# Shaping a minibinder against ribosomal protein uL13

The target is large ribosomal subunit protein uL13 from Candidatus Woesearchaeota.

Target sequence: MIIIDANNLVLGRLAARAAKLCLMGEKVSIINCEKAVISGNKKQLLEKWRVRLHLGQPRKGPLYYRAPAPFVRRAVRGMLPHKNARGREAFSRLRCFSSAPKGLEGKGVRIDRADVTKLPNLKYVRIGELCRLIGAKA

Starting binder sequence: HDDFPPNISERMIRRIIRAIAKLMGMDLSDEEVELIYMIIEIVLGYDPRKLSREQLELVLEIYNSQ

Predicted structure:
Amino acid sequence: MIIIDANNLVLGRLAARAAKLCLMGEKVSIINCEKAVISGNKKQLLEKWRVRLHLGQPRKGPLYYRAPAPFVRRAVRGMLPHKNARGREAFSRLRCFSSAPKGLEGKGVRIDRADVTKLPNLKYVRIGELCRLIGAKA
Amino acid sequence: HDDFPPNISERMIRRIIRAIAKLMGMDLSDEEVELIYMIIEIVLGYDPRKLSREQLELVLEIYNSQ
Repeated sequence: MIIIDANNLVLGRLAARAAKLCLMGEKVSIINCEKAVISGNKKQLLEKWRVRLHLGQPRKGPLYYRAPAPFVRRAVRGMLPHKNARGREAFSRLRCFSSAPKGLEGKGVRIDRADVTKLPNLKYVRIGELCRLIGAKA
Repeated sequence: HDDFPPNISERMIRRIIRAIAKLMGMDLSDEEVELIYMIIEIVLGYDPRKLSREQLELVLEIYNSQ
């Protein structure tokens, strides 16, 4: 089993690595999902997207995915061929946690190429912050 | 969803996103395409398969303008 500490890791790169490990047969636990980041100032861009798209009232998406662990888990699913048996088996090897469950604290490995310092600039938002923003608008 | 046309899939929309981005001079990684799909679906609350080409272009323009 491999434990990945998502703190300060860029979500897309973290998810791609986790998906690869799961496809190789590894059991993967991602801890501190709330502390993972996505690039850019996405809070301000959310307002611009809704106004500029002129889509009317949005249909509410699944509330399940608006929490950090499910959000990260969904990102990994997107990197897997989850509609076939191989992808479903790989996805079943993945566990995600918003914080660090008891017994896993401090045990996660880092992924150097996913570190937030590898962004072309240091504008980012944490997944926990994004999820709170989405919920605050309900 | 039962009355949604069967010709558009999640995979096809992801391919369209990448194609539009490439025409706009953006070479999106698989991770970025998935993030954009998730932003539309989860954050904005719209079905990505129901957005027009023009709406997808606007999402990409805003994504790139940060």

Every statement about binding here traces back to a prediction, and the structures too are computed rather than measured.

## Helices 2 and 3 along the target's surface

Trial 1 makes L44I in the binder's second helix, and affinity is expected to stay about the same. Leucine and isoleucine both lie against the target's W49, so either branching pattern seems able to cover the ring. Small contact changes elsewhere bring no net gain. The starting design remains the template, the best design so far and the one on which the next mutation is made.

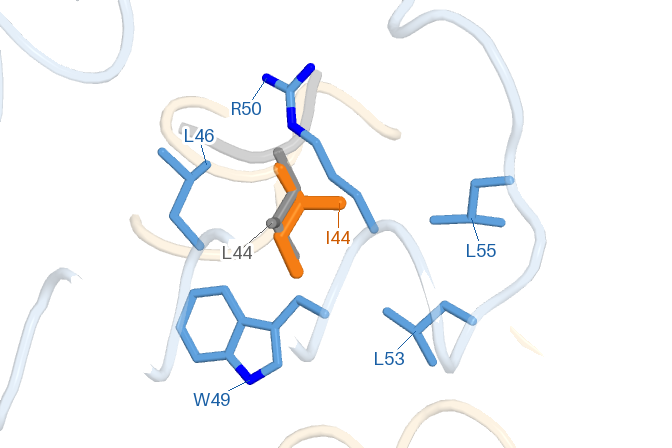
L44I near the target's L46, W49 and R50, with the old side chain gray, the new one orange and target residues blue. Throughout, dashed lines are the polar contacts of just the one model drawn; the text counts only contacts that most of the models share.

In trial 2, L58M in helix 3 is expected neither to help nor to hurt. The leucine touches the target's R52 and L53, whereas methionine keeps only L53. A flexible nonpolar side chain appears to be an adequate substitute, but the template keeps its leucine.

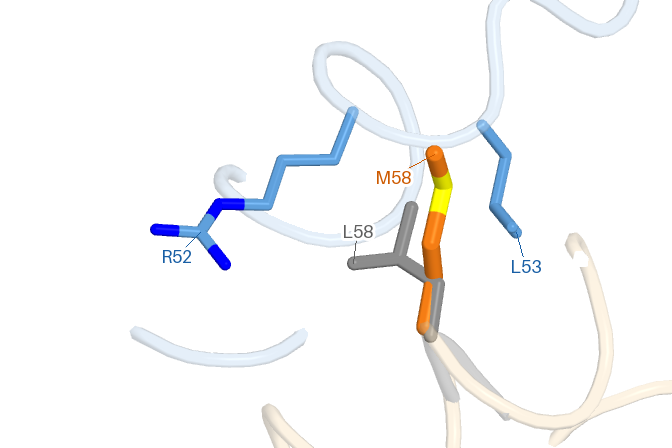
L58M beside the target's R52 and L53.

Trial 3, I42N in helix 2, is predicted to diminish binding. The isoleucine rests against the target's Y65 and F71, while its backbone hydrogen bonds to target R66. The variant cannot be placed reliably, so its contacts are unknown, but a small polar amide is probably a poor partner for those aromatic rings.

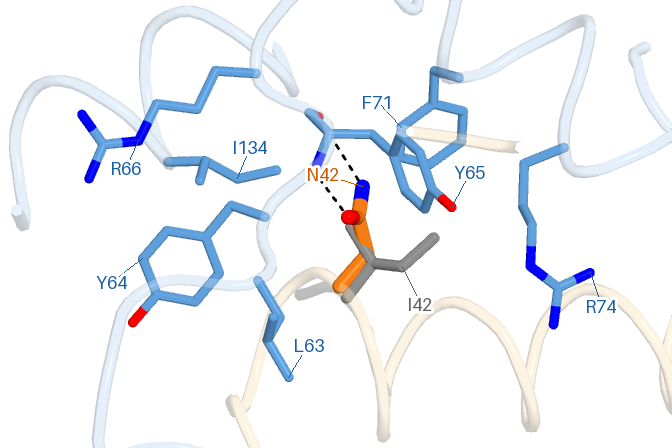
I42N with the target's Y65, R66 and F71.

Trial 4 combines E34Q/V43N/Q66F, and the result is expected to be a weaker binder. In the template, E34 forms a salt bridge with the target's R74, V43 nestles against target L46 and I134, and the terminal Q66 touches target L45. No dependable pose emerges for the variant. Putting an amide into the valine's nonpolar site is a plausible cost, though it cannot be separated from the lost charge or the new ring.

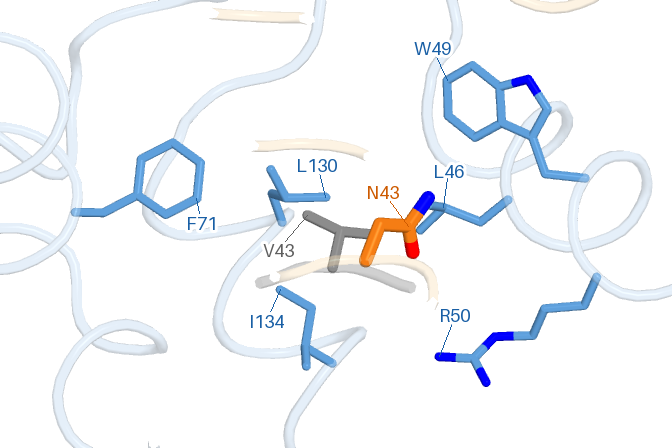
V43N, laid onto the template's pose, near the target's L46, L130 and I134.

With I39L, in the middle of helix 2, trial 5 is expected to enhance affinity. Isoleucine touches only the target's W49; leucine keeps that contact and also reaches target K42. Elsewhere, binder L44 meets target L46, binder F4 meets target R88, and binder E10 gains a salt bridge to target R74. Moving the branch one carbon outward may let the helix seat more snugly. This variant becomes the template.

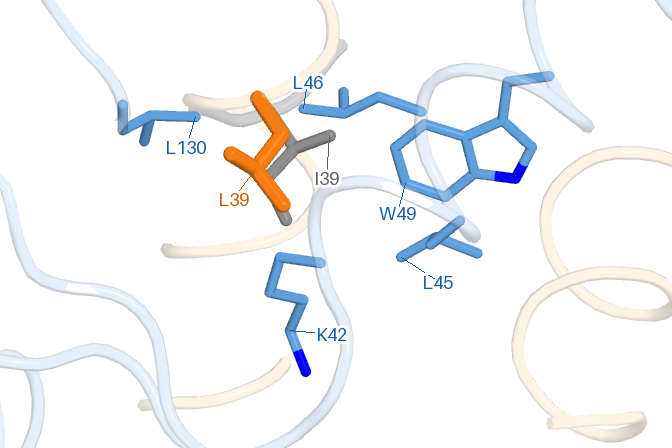
I39L among the target's K42, L46 and W49.

Trial 6 tries L39F/V59A, which is predicted to diminish binding sharply. The binder's L39 and V59 approach the target's W49 from different helices, with V59 also touching target L53. The variant has no trustworthy placement. Phenylalanine may crowd the tryptophan while alanine leaves a gap beside it, but either could account for the loss.

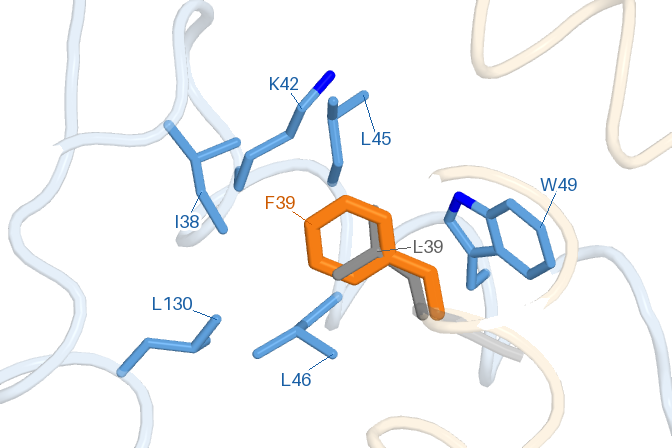
L39F with the target's I38, K42 and W49.

## Around the target's R74 and M79

E10Q, in helix 1, is expected to reduce affinity in trial 7. The glutamate pairs with the target's R74, while glutamine holds no lasting contact, and binder F4 also leaves target R88. Since the two side chains are nearly the same size, the negative charge is probably what counts here.

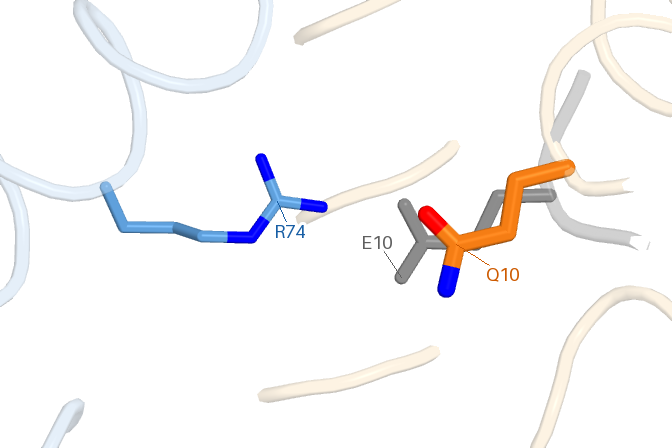
E10Q and the target's R74.

Trial 8 introduces I42Y, with predicted binding essentially unchanged. Tyrosine keeps the target's F71 and touches its R74, but gives up the isoleucine's contacts with target Y65 and R66. Taken with I42N, this suggests that the position needs a substantial nonpolar surface more than one exact shape. The template retains isoleucine.

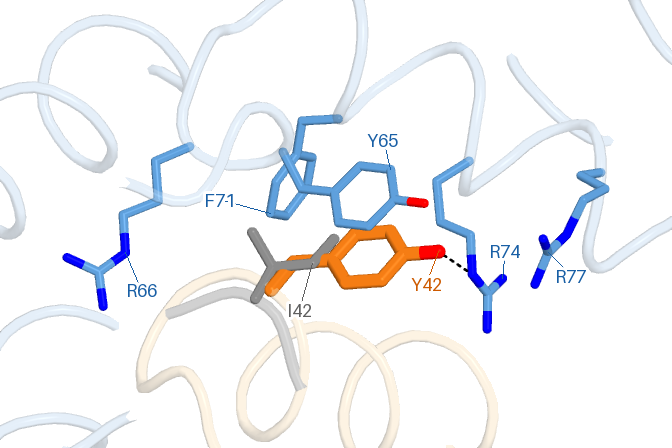
I42Y among the target's Y65, R66, F71 and R74.

The pair D30R/S52T, in trial 9, is predicted to boost binding. The aspartate only grazes the target's M79, whereas the longer arginine lies along it and hydrogen bonds to its backbone. Binder position 52, in a loop, makes no persistent contact as either residue. Binder I36 and L39 pick up target W49 and L46 respectively, while binder F4 loses target R88. The arginine is the more visible explanation, though it is not tested alone. Both mutations enter the template.

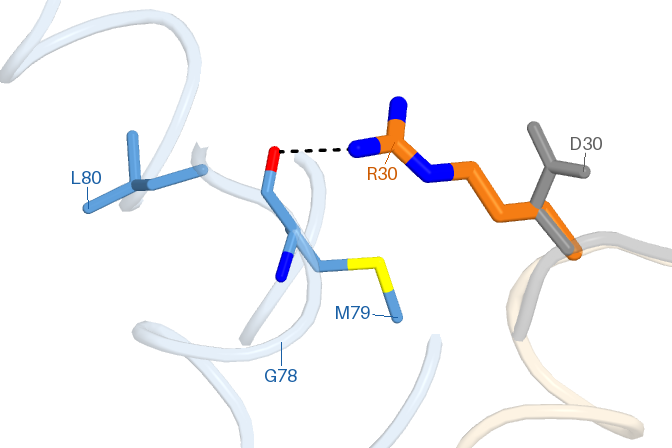
D30R next to the target's G78, M79 and L80.

Trial 10 brings R14Y/E34N/I62S, and this design is expected to be a stronger binder. Binder R14 holds a positive charge close to the target's R74, and tyrosine replaces that likely repulsion with a hydrogen bond. Binder N34 trades the glutamate's salt bridge for hydrogen bonds to target R74 and the backbone of A75, still resting on target G78 and M79.

In helix 3, S62 gives up the isoleucine's packing against target K48, W49 and R52 but hydrogen bonds to R52, which also gains a salt bridge from binder E61. A few packing contacts lapse elsewhere. Better polar pairing around both target arginines may explain the gain, with no single mutation able to claim it. All three are carried forward.

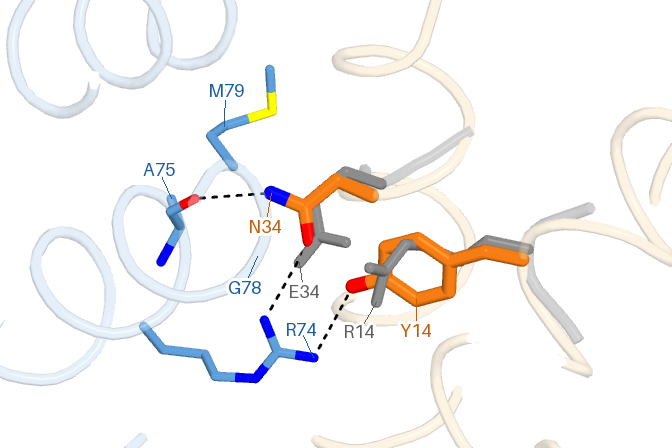
E34N and R14Y with the target's R74, A75, G78 and M79.

## The nonpolar core and its polar border

In trial 11, M38G/I40M/I42V is expected to hurt badly. The template's M38 lies across the target's F71, R74 and A75, its I40 touches target W49, and its I42 covers target Y65, R66 and F71. The variant finds no convincing pose. Glycine and valine both remove nonpolar surface facing F71, and glycine also tends to destabilize a helix, so several costs may be adding up.

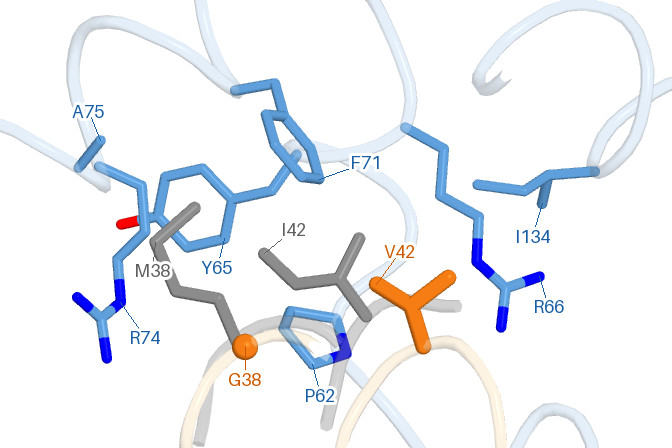
I42V and M38G, laid onto the template's pose, near the target's Y65, F71 and R74.

Trial 12 makes the single mutation V59E, which is expected to reduce affinity greatly. Valine fits against the target's W49 and L53, and its backbone hydrogen bonds to the tryptophan. With glutamate, the binding mode becomes uncertain. The likely problem is the cost of stripping water from a carboxylate to set it between nonpolar side chains.

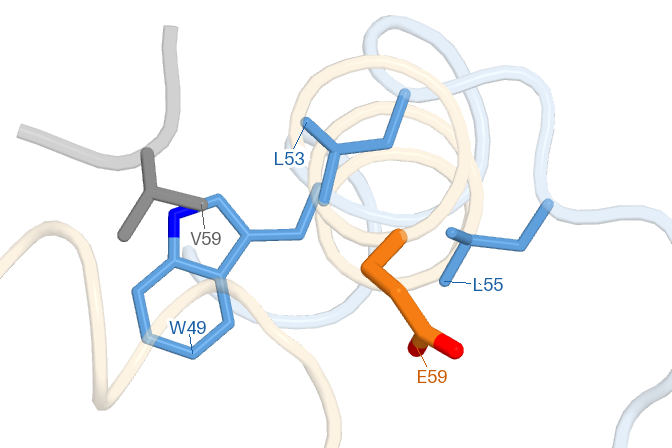
V59E, laid onto the template's pose, beside the target's W49, L53 and L55.

N34L, in trial 13, is expected to give a weaker binder. Leucine still sits against the target's A75, G78 and M79, but cannot make the asparagine's hydrogen bonds to target R74 and the A75 backbone. The bond from binder Y14 to target R74 disappears too, along with some packing elsewhere. Filling this space is apparently no substitute for joining its polar network.

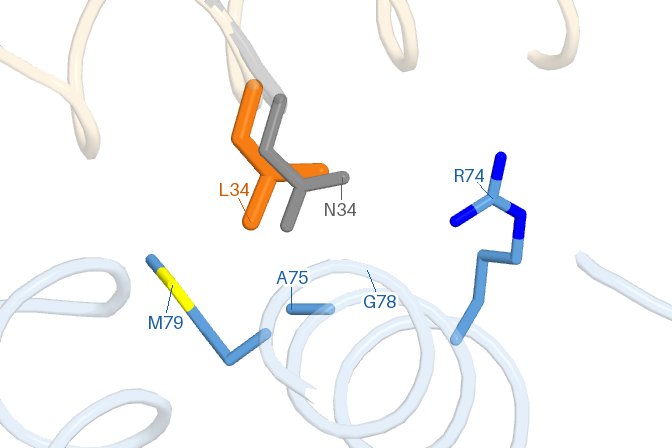
N34L against the target's R74, A75, G78 and M79.

Trial 14 places L44P at the end of helix 2 and is predicted to diminish binding severely. In the current template the leucine touches the target's L46, W49 and R50; the proline variant cannot be positioned with any assurance. Isoleucine is tolerated here in trial 1, so the trouble probably lies in proline's shorter reach and its lack of a backbone NH to continue the helix.

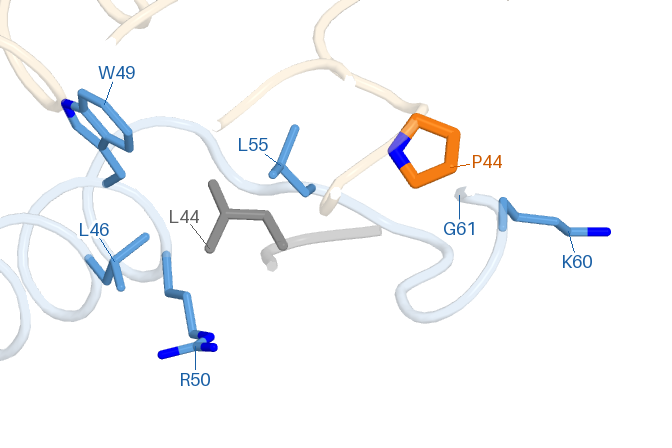
L44P, laid onto the template's pose, near the target's L46, W49 and R50.

Trial 15, N7T/Y14F/N34Y, is expected to be a far weaker binder. Binder N7 merely brushes the target's H82, but binder Y14 and N34 both hydrogen bond to target R74. Phenylalanine lacks the tyrosine's hydroxyl, and a ring at position 34 may be too bulky so close to the target's backbone. Without a reliable pose for the variant, both explanations remain inferences.

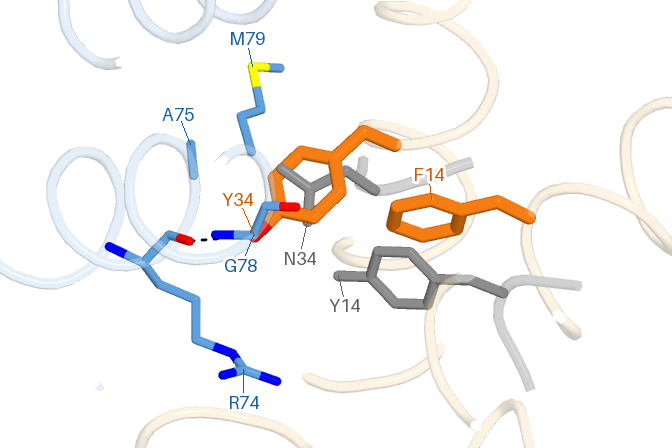
N34Y and Y14F with the target's R74, A75, G78 and M79.

## The connecting loop and the helices facing the target's W49

For trial 16 the mutations are R11T/G45Q/S62Y, and together they are expected to hurt. Threonine loses the arginine's contact with the target's H82. In the loop, Q45 lies against target P58 and R66 and hydrogen bonds to R66 and the target R59 backbone, all of which glycine only skims. Binder Y62 keeps a hydrogen bond to target R52 and adds packing on target K48, W49 and R52.

Against these gains, binder E61 loses its salt bridge to target R52, and binder L39 swaps target K42 for L46. The contacts do not clearly explain the result, and a more crowded interface is evidently no guarantee of stronger predicted binding.

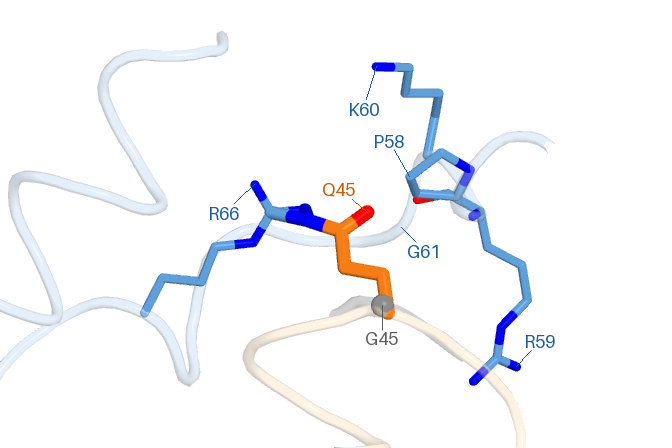
G45Q beside the target's P58, R59 and R66.

Trial 17 tests L39V/S62E/Q66T, a combination expected to reduce affinity. Valine keeps the target's W49 but no longer reaches its K42. Binder E62 forms a salt bridge with target R52, and binder T66 settles on target L45. Despite these and other new contacts, target W49 loses its packing with binder I40 and its hydrogen bond to the backbone of binder V59. A looser fit around the tryptophan may outweigh the additions.

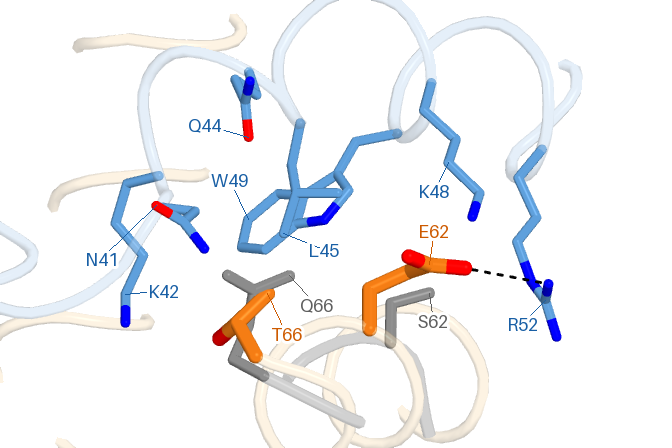
S62E and Q66T with the target's L45, K48, W49 and R52.

In trial 18, L39I/Y63S is predicted to diminish binding by a wide margin. The first mutation undoes trial 5, removing the leucine that spans the target's K42 and W49. The second removes a ring that only lightly meets target K42, L45 and W49. No well-defined complex results. The reversal probably contributes, and the tyrosine may matter more than its faint contacts suggest.

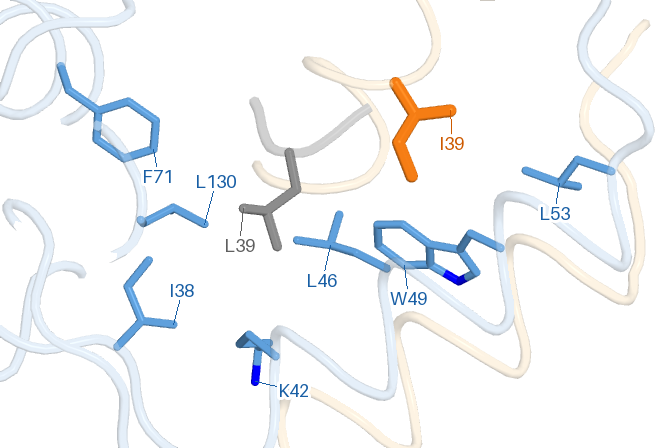
L39I, laid onto the template's pose, among the target's K42, L46 and W49.

Trial 19 makes E41I/L44N/L58Y, which is expected to hurt a great deal. In the template, E41 is at the fringe of the target's P62 and R74, L44 covers target L46, W49 and R50, and L58 lies on target R52 and L53. The variant adopts a different pose, in which none of the new side chains keeps a steady contact. Losing nonpolar surface at position 44 is a reasonable suspect, although this trial does not isolate it.

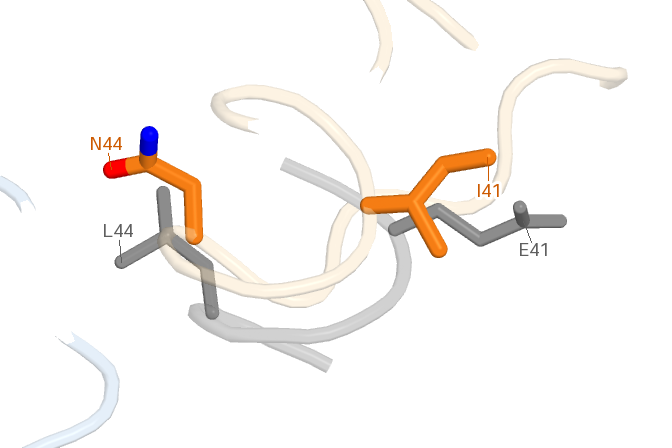
L44N and E41I, with the old binder laid onto the new pose and no target residue near enough to draw.

## The interface as a whole

The best design is the template from trial 10. It carries R14Y/D30R/E34N/I39L/S52T/I62S and is expected to be a far stronger binder than the starting design.

Final binder sequence: HDDFPPNISERMIYRIIRAIAKLMGMDLSREEVNLIYMLIEIVLGYDPRKLTREQLELVLESYNSQ

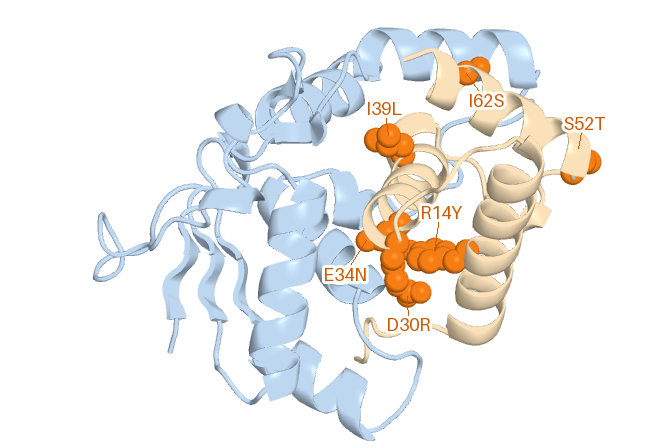
The whole final complex, with the target pale blue, the binder pale orange and side chains that differ from the start as orange spheres.

The predictions favor a binder that surrounds the target's W49 and F71 with nonpolar side chains from helices 2 and 3. Binder M38, L39, I42, V43, L44 and V59 carry this core, supported by I36, I40 and L58. Leucine is preferred to isoleucine at binder position 39, while 42 accepts isoleucine or tyrosine, 44 leucine or isoleucine, and 58 leucine or methionine.

Around that core, they favor polar partners for the target's arginines. Target R74 is best served by a negative charge at binder position 10, a compact hydrogen-bonding residue at 34 and, less certainly, tyrosine at 14. Binder E61 and S62 pair with target R52, and binder R30 reaches the target backbone around G78 and M79. The evidence for binder Y14, R30 and S62 comes only from combined mutations.

The predictions argue against putting an amide at binder position 42, an acidic side chain at 59 or proline at 44, and against removing the charge at 10 or the hydrogen bonds at 34. Combinations that shrink core side chains also fare poorly, so new contacts at the rim look worth pursuing only when the packing around the target's aromatic rings stays intact.